The surface this nanobody covers is built mostly from helices, and it mixes greasy patches with polar and charged side chains. It belongs to a transcriptional regulator of the ArsR family from Peptococcus, and the sequence shown may be only one domain of it. Proteins of this family typically bind DNA.

Target sequence: MDKGQPAAGKGWDHLPGDQDLAALTTLFKVLGDPTRVRILWTLAQGQCCVVHIAEALGMSQSAISHQLRVLKGARLVKSTRDGRNRVYALDDDHVAQIFRQGLAHIMER

Starting nanobody: QVQLQESGGGLVQPGGSLRLSCAASGSLRIYVSFGWYRQPPGKQREWVATIILFDLENYADSVKGRFAISRDNAKNTVYLQMNDLKPEDTAVYYCNARGFNGESWGQGTQVTVSS

Backbone model:
Amino acid sequence: MDKGQPAAGKGWDHLPGDQDLAALTTLFKVLGDPTRVRILWTLAQGQCCVVHIAEALGMSQSAISHQLRVLKGARLVKSTRDGRNRVYALDDDHVAQIFRQGLAHIMER
Amino acid sequence: QVQLQESGGGLVQPGGSLRLSCAASGSLRIYVSFGWYRQPPGKQREWVATIILFDLENYADSVKGRFAISRDNAKNTVYLQMNDLKPEDTAVYYCNARGFNGESWGQGTQVTVSS
């Protein structure tokens, strides 16, 4: 068994711990799904509730809700209340930058 | 599906400029890409330019450096700025909006470049 170091530092002036590497691996695994990529694409254009995401993707609200729970667990999206509805957005600008770099790379001439 | 309406076409001399507009009847939020296509006389429709998320743009080689695509989400409008126009740019220009579950096309606007 690994020795499981608690609370590895966030600075990049030393190696990440095993927990940080596992979190990074999970991030890429969650990103590697066509449906979740489409949800992230929709949210990169602006925050949305489940109803609007489902409309944009032509999927049921229950299927979208399930995917949003997975994305939120991976810290790729966040939610807040807007009146009676819960709205979702990309978790932070780093998530948007990952998307932008990936898109820019695949659209190179 | 939203309705798309192009405008701004017309007759222009070589070297001139035109700006095409594509107005949508509703929100563009449900779409993932917006594009311009053109159909020259007697030819098949061909791709001209696309704008997607983060305002990333891509252009056909024949128009790079002369055309610029842009959008204004507040006005639900996509634009094509066409500079240094040439006779071979003569075509009907179509606006396209594409989402994950369908696409919409405008009716087209004629651009004619001649002396």
């Amino acid at each position: 068994m690994d020795k499981g170091q608690p609370a590895a530092g966030k600075g990049w002036d030393h190696l990440p711990g095993d927990q940080d590497l596992a979190a990074l691996t999970t991030l890429f695994k969650v990103l590697g799904d066509p449906t979740r990529v489409r949800i992230l694409w929709t949210l990169a254009q602006g925050q949305c509730c489940v109803v609007h995401i489902a409309e944009a993707l032509g999927m049921s609200q229950s299927a979208i809700s399930h995917q949003l729970r997975v994305l939120k667990g991976a810290r790729l999206v966040k939610s807040t209340r807007d009146g009676r509805n819960r709205v979702y957005a990309l978790d932070d600008d780093h998530v948007a930058q990952i998307f932008r770099q990936g898109l820019a790379h695949i659209m190179e001439r | 599906q939203v309705q798309l309406q192009e405008s701004g076409g017309g007759l222009v001399q070589p070297g001139g400029s035109l700006r095409l507009s594509c107005a949508a009847s509703g929100s563009l939020r449900i779409y993932v890409s917006f594009g311009w296509y053109r159909q020259p006389p007697g030819k098949q429709r061909e791709w001209v330019a696309t704008i997607i998320l983060f305002d990333l743009e891509n252009y056909a080689d024949s128009v790079k450096g002369r055309f610029a695509i842009s959008r204004d989400n507040a006005k639900n409008t996509v634009y094509l700025q066409m500079n240094d126009l040439k006779p071979e740019d003569t075509a009907v220009y179509y606006c396209n909006a594409r989402g994950f579950n369908g696409e919409s096309w405008g009716q087209g606007t004629q651009v004619t470049v001649s002396s």

Residues are numbered sequentially along each chain as shown, not by an antibody scheme. On the target, Trp41 sits amid the covered surface, with Ala44 and Gln45 further along in sequence. Phe99, Arg100, Leu103, Ala104 and Met107 line another helical stretch, and Arg38 and Leu57 add a basic and a greasy side chain. The binder reaches this surface with its three variable loops, CDR1, CDR2 and CDR3.

Everything here is computed, not measured: both the structures and the verdicts on binding come from modelled complexes. Each candidate is compared with the parent sequence, the best design so far, and replaces it only if the model rates it more likely to bind.

## Candidate 1: p.Arg29Ser + p.Leu53His

Problem: Arg29 is in CDR1 and Leu53 in CDR2. What happens when a small polar residue replaces the first and an aromatic, more polar one the second?

Solution: This candidate is far less likely to bind, by the model, so the parent sequence stays. In the parent, Arg29 only grazes the target's Gln45, Gln47 and Cys48, while Leu53 packs against Trp41, Ala44, Gln45 and Leu103. With both mutations, the model finds no pose it trusts. Polar His53 may suit this largely greasy site poorly, though the pair doesn't show which mutation matters more.

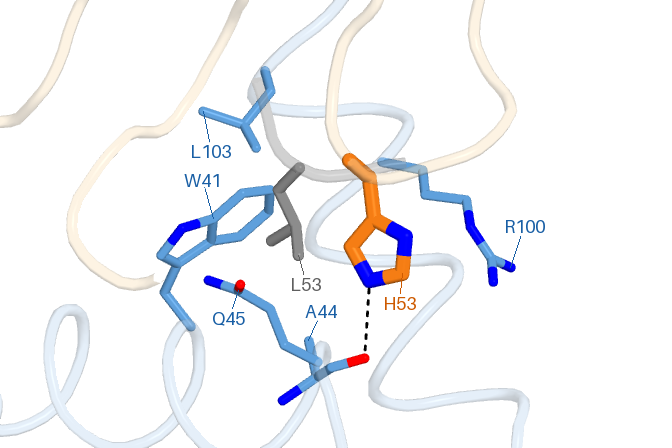
Close-up of p.Leu53His with the target's Trp41, Ala44, Gln45, Arg100 and Leu103 in blue, the old side chain in gray and the new one in orange. Dashes in these pictures mark polar contacts in a single prediction; the text follows the consensus of the predictions, so the two can differ.

## Candidate 2: p.Arg29Tyr + p.Val32Ala

Problem: Both positions are in CDR1. Can an aromatic residue at 29 and a smaller one at 32 serve this surface?

Solution: The model calls this candidate more likely to bind, and it becomes the parent sequence. Where Arg29 grazed the target, Tyr29 packs on Cys48 and His52, hydrogen-bonds to Glu55, and makes a backbone hydrogen bond to Gln45. Ala32 keeps Val32's packing on Trp41 and adds a backbone hydrogen bond to it. Elsewhere, the side chain of binder Asn101 gains a hydrogen bond to the backbone of Glu55. Tyr probably helps by being both aromatic and polar, but the two mutations were not separated.

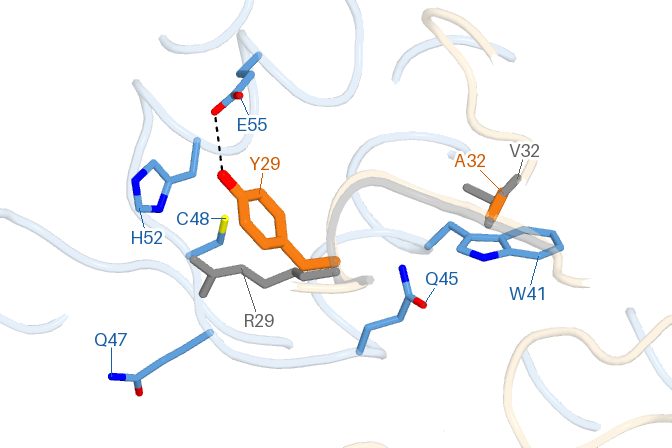
Close-up of p.Arg29Tyr and p.Val32Ala with the target's Trp41, Gln45, Gln47, Cys48, His52 and Glu55.

## Candidate 3: p.Glu57Phe + p.Asn58Met

Problem: These neighbours lie at the end of CDR2. Is there something to gain from two large greasy side chains here?

Solution: Binding is far less likely, by the model, and the parent sequence is kept. Glu57 and Asn58 each have only slight contact with the target's Met107, and the double mutant has no reliable pose to compare. The contacts don't explain why so much is lost at two positions that do so little.

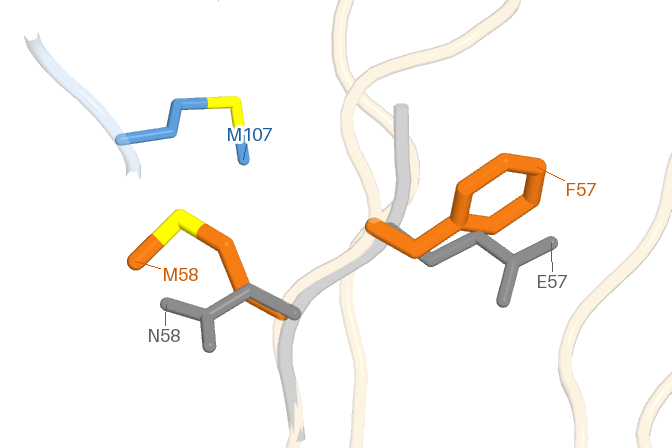
Close-up of p.Asn58Met and p.Glu57Phe, laid onto the earlier design's pose, with the target's Met107.

## Candidate 4: p.Phe54Arg + p.Glu57Leu

Problem: Phe54 is in the middle of CDR2, with Glu57 a little further along. How does the surface receive a positive charge at 54 and a greasy residue at 57?

Solution: Far less likely to bind, says the model; the parent sequence remains. Phe54 packs on Phe99, Arg100 and Leu103, whereas Glu57 merely brushes Met107. The modelled complex loses its dependable pose. One likely problem is that Arg54 brings a positive charge towards the target's own Arg100, although Glu57 changed too.

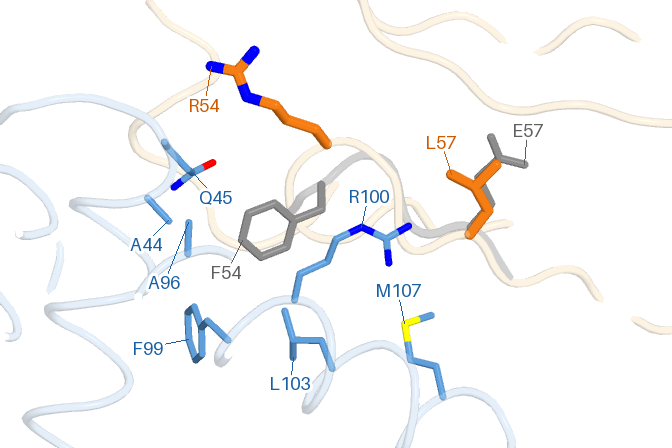
Close-up of p.Phe54Arg and p.Glu57Leu, laid onto the earlier design's pose, with the target's Ala44, Gln45, Ala96, Phe99, Arg100, Leu103 and Met107.

## Candidate 5: p.Leu53Ile + p.Phe100Trp

Problem: One mutation reshapes a greasy side chain in CDR2; the other swaps one aromatic for a larger one in CDR3. Do such conservative changes matter?

Solution: They do: the candidate is more likely to bind, by the model, and both mutations are carried forward. Yet Ile53 touches the same residues as Leu53 did: Trp41, Ala44, Gln45, Phe99 and Leu103. Trp100 likewise keeps Phe100's packing on Arg38, Trp41 and Leu57. Around them, Ile30 gains packing on Glu55 and Phe54 on Ala96, while Tyr29 loses its backbone bond to Gln45. Asn101 loses its hydrogen bond to Glu55's backbone and its packing on Leu57. This mixed ledger doesn't explain the gain.

## Candidate 6: p.Tyr29Phe + p.Ala32Gln

Problem: Back in CDR1, Phe keeps the ring of Tyr29 but not its hydroxyl, and Gln is longer and more polar than Ala32. Will the loop still do its job?

Solution: By the model, this candidate is far less likely to bind, and the parent sequence holds. Tyr29 packed on Cys48, His52 and Glu55 and hydrogen-bonded to Glu55; Phe29 has no steady contact with the target. Gln32 loses both the backbone bond to Trp41 and the packing on it, just grazing Gln45. The rest of the loop shifts as well: Leu28 and Tyr31 pick up new contacts, but Ile30 lets go of Glu55 and Ala56. Polar Gln is probably a poor stand-in beside Trp41, but Phe29 may share the blame.

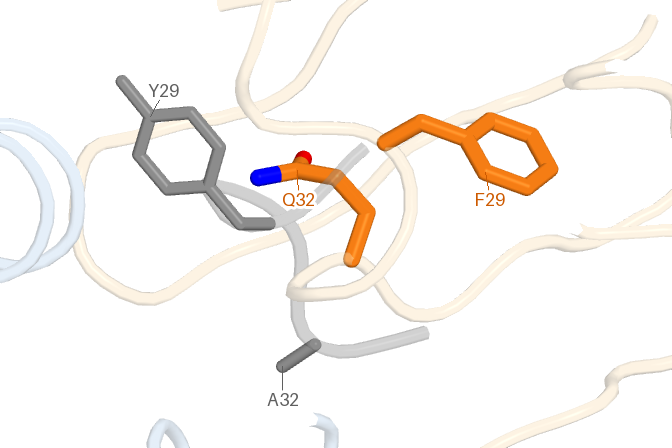
Close-up of p.Tyr29Phe and p.Ala32Gln, with the old binder laid onto the new pose and no target residue close enough to be drawn.

## Candidate 7: p.Tyr29Thr + p.Phe54Tyr

Problem: Thr is smaller than Tyr29 but still polar, and Tyr54 adds a hydroxyl to the ring of Phe54. Does the exchange pay?

Solution: The candidate is less likely to bind, by the model, so neither mutation is kept. Thr29 hydrogen-bonds to His52, makes a backbone bond to Gln45 and packs there, but gives up Tyr29's contacts with Cys48 and Glu55. Tyr54 retains all of Phe54's packing, on Ala44, Ala96, Phe99, Arg100 and Leu103. It even adds a side-chain hydrogen bond to the backbone of Ala96 and a backbone bond to Arg100. Small Thr29 may cover too little surface, since the new hydrogen bonds don't rescue the prediction.

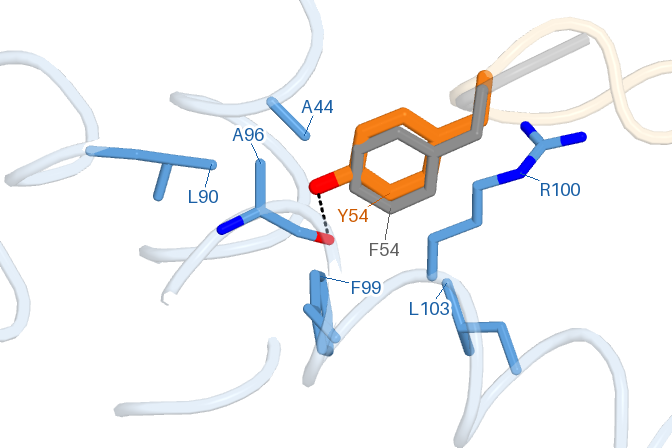
Close-up of p.Phe54Tyr with the target's Ala44, Leu90, Ala96, Phe99, Arg100 and Leu103.

## Candidate 8: p.Tyr31Ile + p.Asn101Met

Problem: Two greasy residues replace polar ones, in CDR1 and CDR3. Can the surface use them?

Solution: This candidate is more likely to bind, in the model's view, and becomes the parent sequence. Ile31 preserves the backbone hydrogen bond to Gln45 that Tyr31 made. Met101 packs on Leu57 as well as Gly58, where Asn101 reached only Gly58. Ile30 loses its packing on Glu55, and binder Lys64 no longer sits near the like-charged Arg109. Greasy Met101 plausibly suits Leu57 better than polar Asn, though the effect of Ile31 isn't isolated.

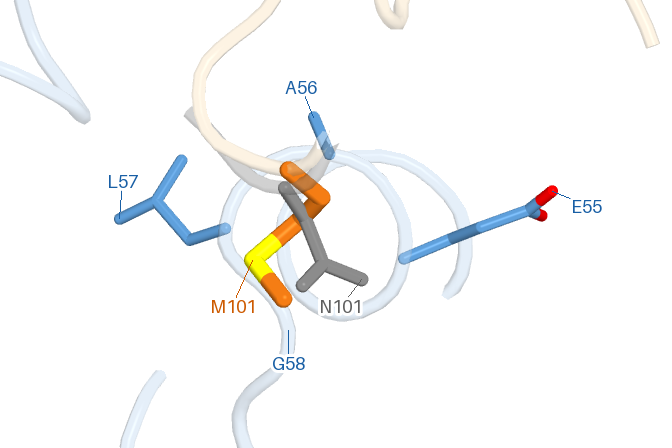
Close-up of p.Asn101Met with the target's Glu55, Ala56, Leu57 and Gly58.

## Candidate 9: p.Tyr29His + p.Leu56Thr

Problem: His29 is still aromatic and polar, while Thr56 is smaller and more polar than the Leu it replaces in CDR2. Is that close enough?

Solution: The model makes it far less likely to bind, leaving the parent sequence in place. Tyr29 packs on His52 and Glu55 and hydrogen-bonds to Glu55, and Leu56 packs on Arg100, Leu103, Ala104 and Met107. No trustworthy pose survives the double change. Thr56 probably offers too little greasy surface, but His29 could also contribute.

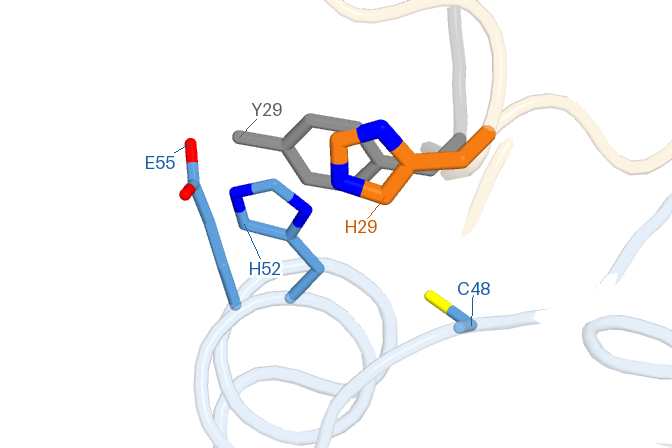
Close-up of p.Tyr29His, laid onto the earlier design's pose, with the target's Cys48, His52 and Glu55.

## Candidate 10: p.Tyr29Arg + p.Ala32Gly

Problem: Arg29 brings a positive charge near acidic Glu55, and Gly32 removes a small side chain. Could charge make up for the lost ring?

Solution: The candidate is less likely to bind, by the model, and the parent sequence stands. Arg29 packs only on His52, with no contact to Glu55 in place of Tyr29's packing and hydrogen bond. Gly32 keeps the backbone bond to Trp41 but, without a side chain, loses the packing. Opposite charge alone evidently doesn't secure Glu55 in this model.

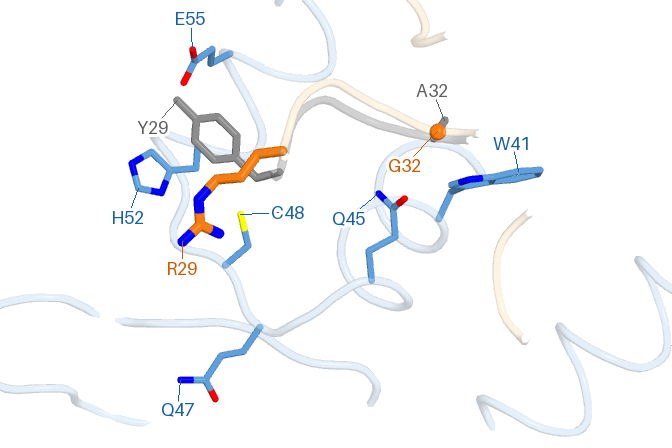
Close-up of p.Tyr29Arg and p.Ala32Gly with the target's Trp41, Gln45, Gln47, Cys48, His52 and Glu55.

## Candidate 11: p.Tyr29Ile + p.Ile53Leu

Problem: Ile29 is purely greasy, and Leu53 restores the starting residue. Is packing enough?

Solution: Less likely to bind, by the model, so the parent sequence is unchanged. Ile29 packs on Thr42, Cys48, His52 and Glu55, more neighbours than Tyr29 had, but its side chain cannot hydrogen-bond to Glu55. Leu53 touches the same five residues as Ile53. The lost hydrogen bond may account for part of the drop.

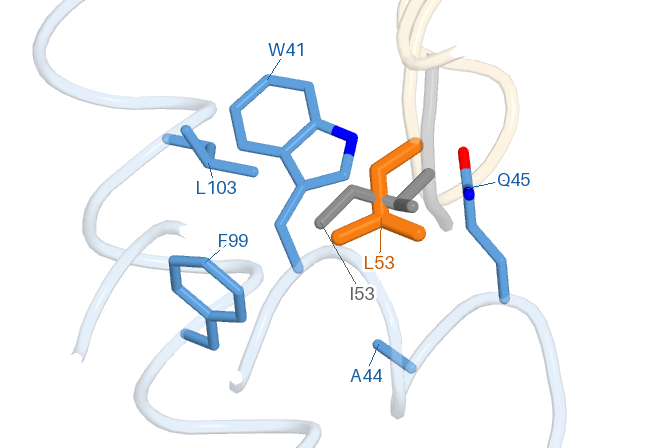
Close-up of p.Ile53Leu with the target's Trp41, Ala44, Gln45, Phe99 and Leu103.

## Candidate 12: p.Tyr29Phe + p.Ile53Ala

Problem: Phe29 returns with a different partner, a much smaller residue at 53. What do a missing hydroxyl and a trimmed side chain cost?

Solution: By the model, binding is less likely, and the parent sequence remains. Phe29 does pack here, on Cys48, His52 and Glu55, but without the hydrogen bond. Ala53 keeps only Trp41 of Ile53's five neighbours, probably because it is too small to reach the rest. New contacts from Asn58 to Met107 and from Arg71 to Gln45 don't make up the difference.

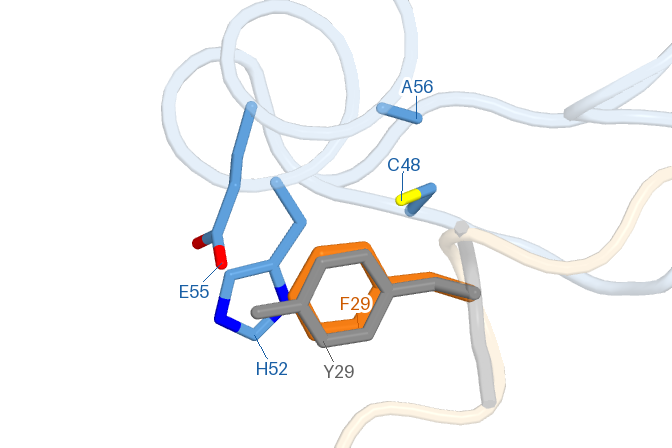
Close-up of p.Tyr29Phe with the target's Cys48, His52, Glu55 and Ala56.

## Candidate 13: p.Leu56Gln + p.Met101Phe

Problem: Position 56 becomes polar, and 101 trades a flexible greasy chain for a rigid ring. Can the interface absorb both?

Solution: It is far less likely to bind, the model predicts, and the parent sequence is retained. Leu56 packs on Arg100, Leu103, Ala104 and Met107, and Met101 on Leu57 and Gly58. The double mutant yields no convincing pose. Polar Gln56 is a likely poor match for Leu103 and Ala104, but Phe101 can't be cleared.

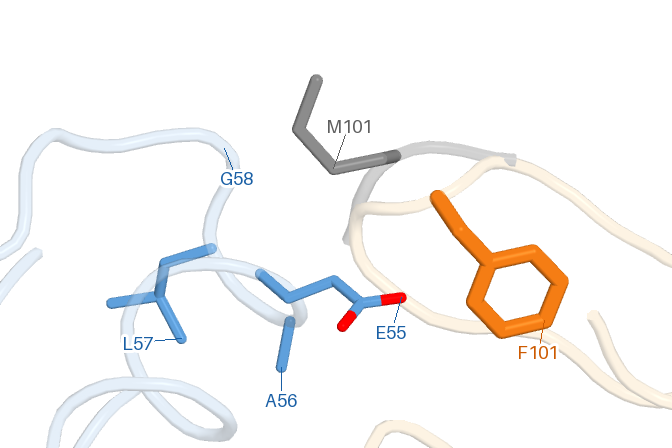
Close-up of p.Met101Phe, laid onto the earlier design's pose, with the target's Glu55, Ala56, Leu57 and Gly58.

## Candidate 14: p.Ala32Gly + p.Leu56Tyr

Problem: Gly32 is tried again, now with a large aromatic at 56. Does the extra bulk find a place?

Solution: This candidate is far less likely to bind, by the model; the parent sequence stays. Tyr56 packs on Ala104 and Met107 but gives up Arg100 and Leu103. Gly32 again holds the backbone bond to Trp41 without the packing, and Ile30 gains packing on Glu55. Tyr56 is perhaps too bulky to settle where Leu did.

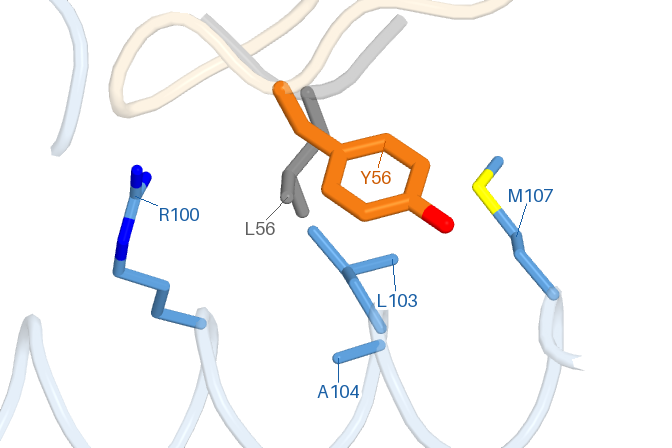
Close-up of p.Leu56Tyr with the target's Arg100, Leu103, Ala104 and Met107.

## Candidate 15: p.Ser27Arg + p.Ile53Met

Problem: Ser27, at the start of CDR1, gains a positive charge, and Ile53 becomes a longer, more flexible residue. Does a new charge help?

Solution: The model finds the candidate less likely to bind, so the parent sequence is kept. Arg27 packs on Glu55 and forms a salt bridge with it, where Ser27 barely made contact. Met53 keeps Trp41, Ala44, Phe99 and Leu103 but loses Gln45. That small loss hardly explains the result, and the salt bridge clearly doesn't offset it.

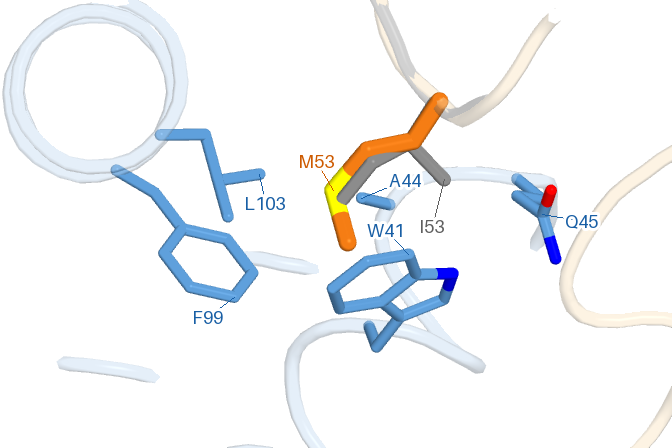
Close-up of p.Ile53Met with the target's Trp41, Ala44, Gln45, Phe99 and Leu103.

## Candidate 16: p.Ile52Val + p.Asn58Thr

Problem: Both CDR2 changes are modest: a slightly shorter greasy residue, and one small polar residue for another. Does the model notice?

Solution: Hardly: the candidate is about as likely to bind as the parent sequence, which therefore stays. Val52 packs on Trp41 and Met107 just as Ile52 does. Thr58 packs on Met107, which Asn58 only grazed, while Phe54 loses Leu103. Val is probably similar enough to Ile to fill the same role.

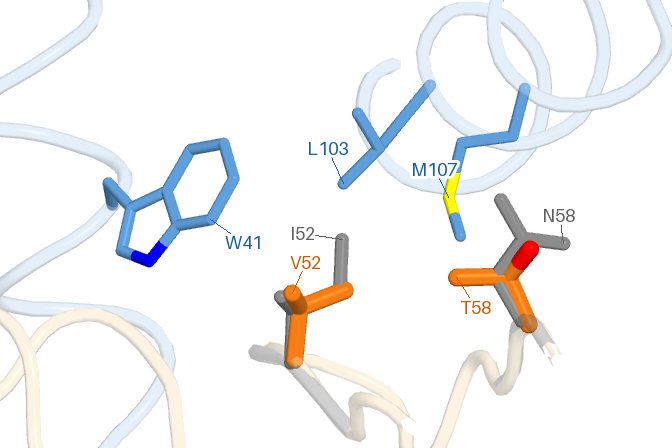
Close-up of p.Ile52Val and p.Asn58Thr with the target's Trp41, Leu103 and Met107.

## Candidate 17: p.Ala32Val + p.Met101Val

Problem: Val32 restores the starting residue in CDR1, and Val101 shortens the greasy chain in CDR3. Is either length important?

Solution: Together they make binding less likely, by the model, and the parent sequence holds. Val32 still packs on Trp41 but loses the backbone hydrogen bond. Val101 only skims Glu55, Ala56, Leu57 and Gly58, probably because it is shorter than Met. Trp100 gains a hydrogen bond to Thr42 and Ile30 packs on Glu55, without tipping the balance.

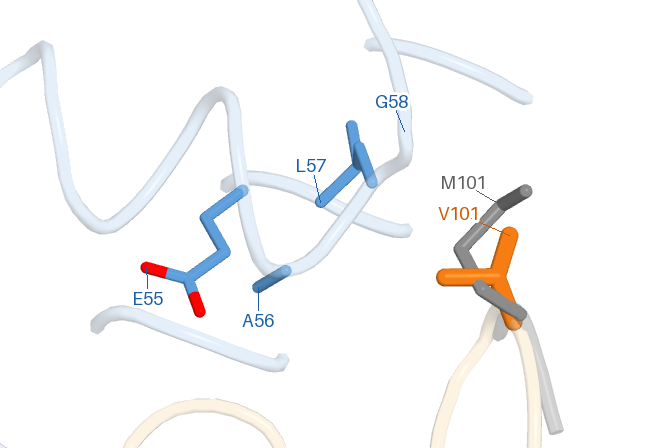
Close-up of p.Met101Val with the target's Glu55, Ala56, Leu57 and Gly58.

## Candidate 18: p.Phe54Met + p.Leu56Ile

Problem: Both CDR2 positions stay greasy, but one loses its ring and the other changes shape. Is greasiness all that counts?

Solution: Apparently not: this candidate is far less likely to bind, by the model, and the parent sequence remains. Phe54 packs on Ala44, Ala96, Phe99, Arg100 and Leu103, and Leu56 on Arg100, Leu103, Ala104 and Met107. The model can't place the mutant with any confidence. Losing the aromatic ring at 54 may matter, but Ile56 is an equally open suspect.

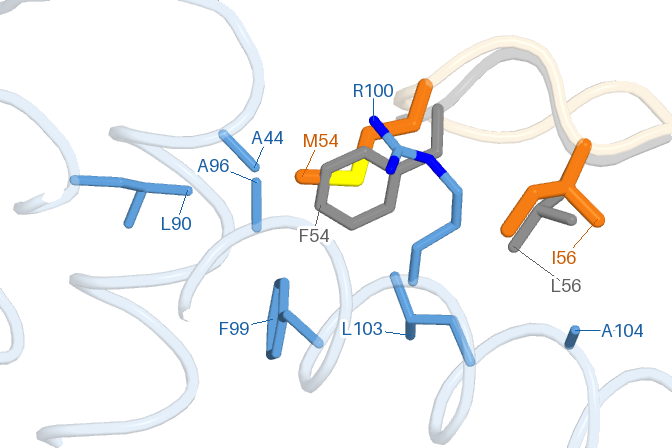
Close-up of p.Phe54Met and p.Leu56Ile with the target's Ala44, Leu90, Ala96, Phe99, Arg100, Leu103 and Ala104.

## Candidate 19: p.Ile30Glu + p.Trp100Glu

Problem: Two acidic residues replace greasy ones in CDR1 and CDR3. Could a negative charge exploit basic Arg38?

Solution: The candidate is far less likely to bind, by the model, and the parent sequence is not replaced. Ile30 packs on Ala56, and Trp100 on Arg38, Trp41 and Leu57. With two Glu residues, no dependable pose remains. Charged Glu100 probably can't replace a large aromatic beside Trp41 and Leu57, whatever it might offer Arg38.

## The best design

The best design is candidate 8, with Tyr29, Ile31, Ala32, Ile53, Trp100 and Met101 in place of the starting residues. The model rates it far more likely to bind than the starting nanobody, with a confident predicted interface.

Final nanobody: QVQLQESGGGLVQPGGSLRLSCAASGSLYIIASFGWYRQPPGKQREWVATIIIFDLENYADSVKGRFAISRDNAKNTVYLQMNDLKPEDTAVYYCNARGWMGESWGQGTQVTVSS

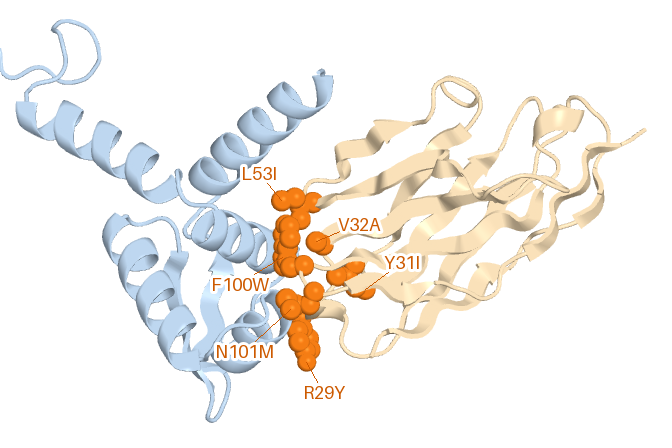
The whole final complex, with the target in pale blue, the binder in pale orange and the side chains that differ from the start as orange spheres.

## What this target wants from a binder

The predictions favor a greasy CDR2 core. Position 53 does best with Ile; His, Ala, Met and a return to Leu all came with poorer predictions. Position 54 favors Phe against Phe99, Arg100 and Leu103, and Leu is preferred at 56, where Thr, Gln, Tyr and Ile each accompanied a large drop. Position 52 needs a greasy residue on Trp41 and Met107, and Val seems to serve as well as Ile.

In CDR1, Tyr29 is favored for combining packing with a hydrogen bond to Glu55; no replacement tried there improved the prediction. Small Ala32 suits Trp41 better than Gly, Val or Gln appear to. Ile31 contributes a backbone bond to Gln45. In CDR3, the predictions favor Trp100 against Arg38, Trp41 and Leu57, and Met101 over Asn, Val or Phe beside Leu57 and Gly58.

What to avoid, on the same evidence, is charge at 54 or 100, polar residues at 53 or 56, and faith in a single added hydrogen bond or salt bridge. Large greasy residues at 57 and 58 also look risky, for reasons the contacts don't reveal. Because the mutations came in pairs, these are leanings rather than isolated effects, and only an experiment can show whether any of these designs binds.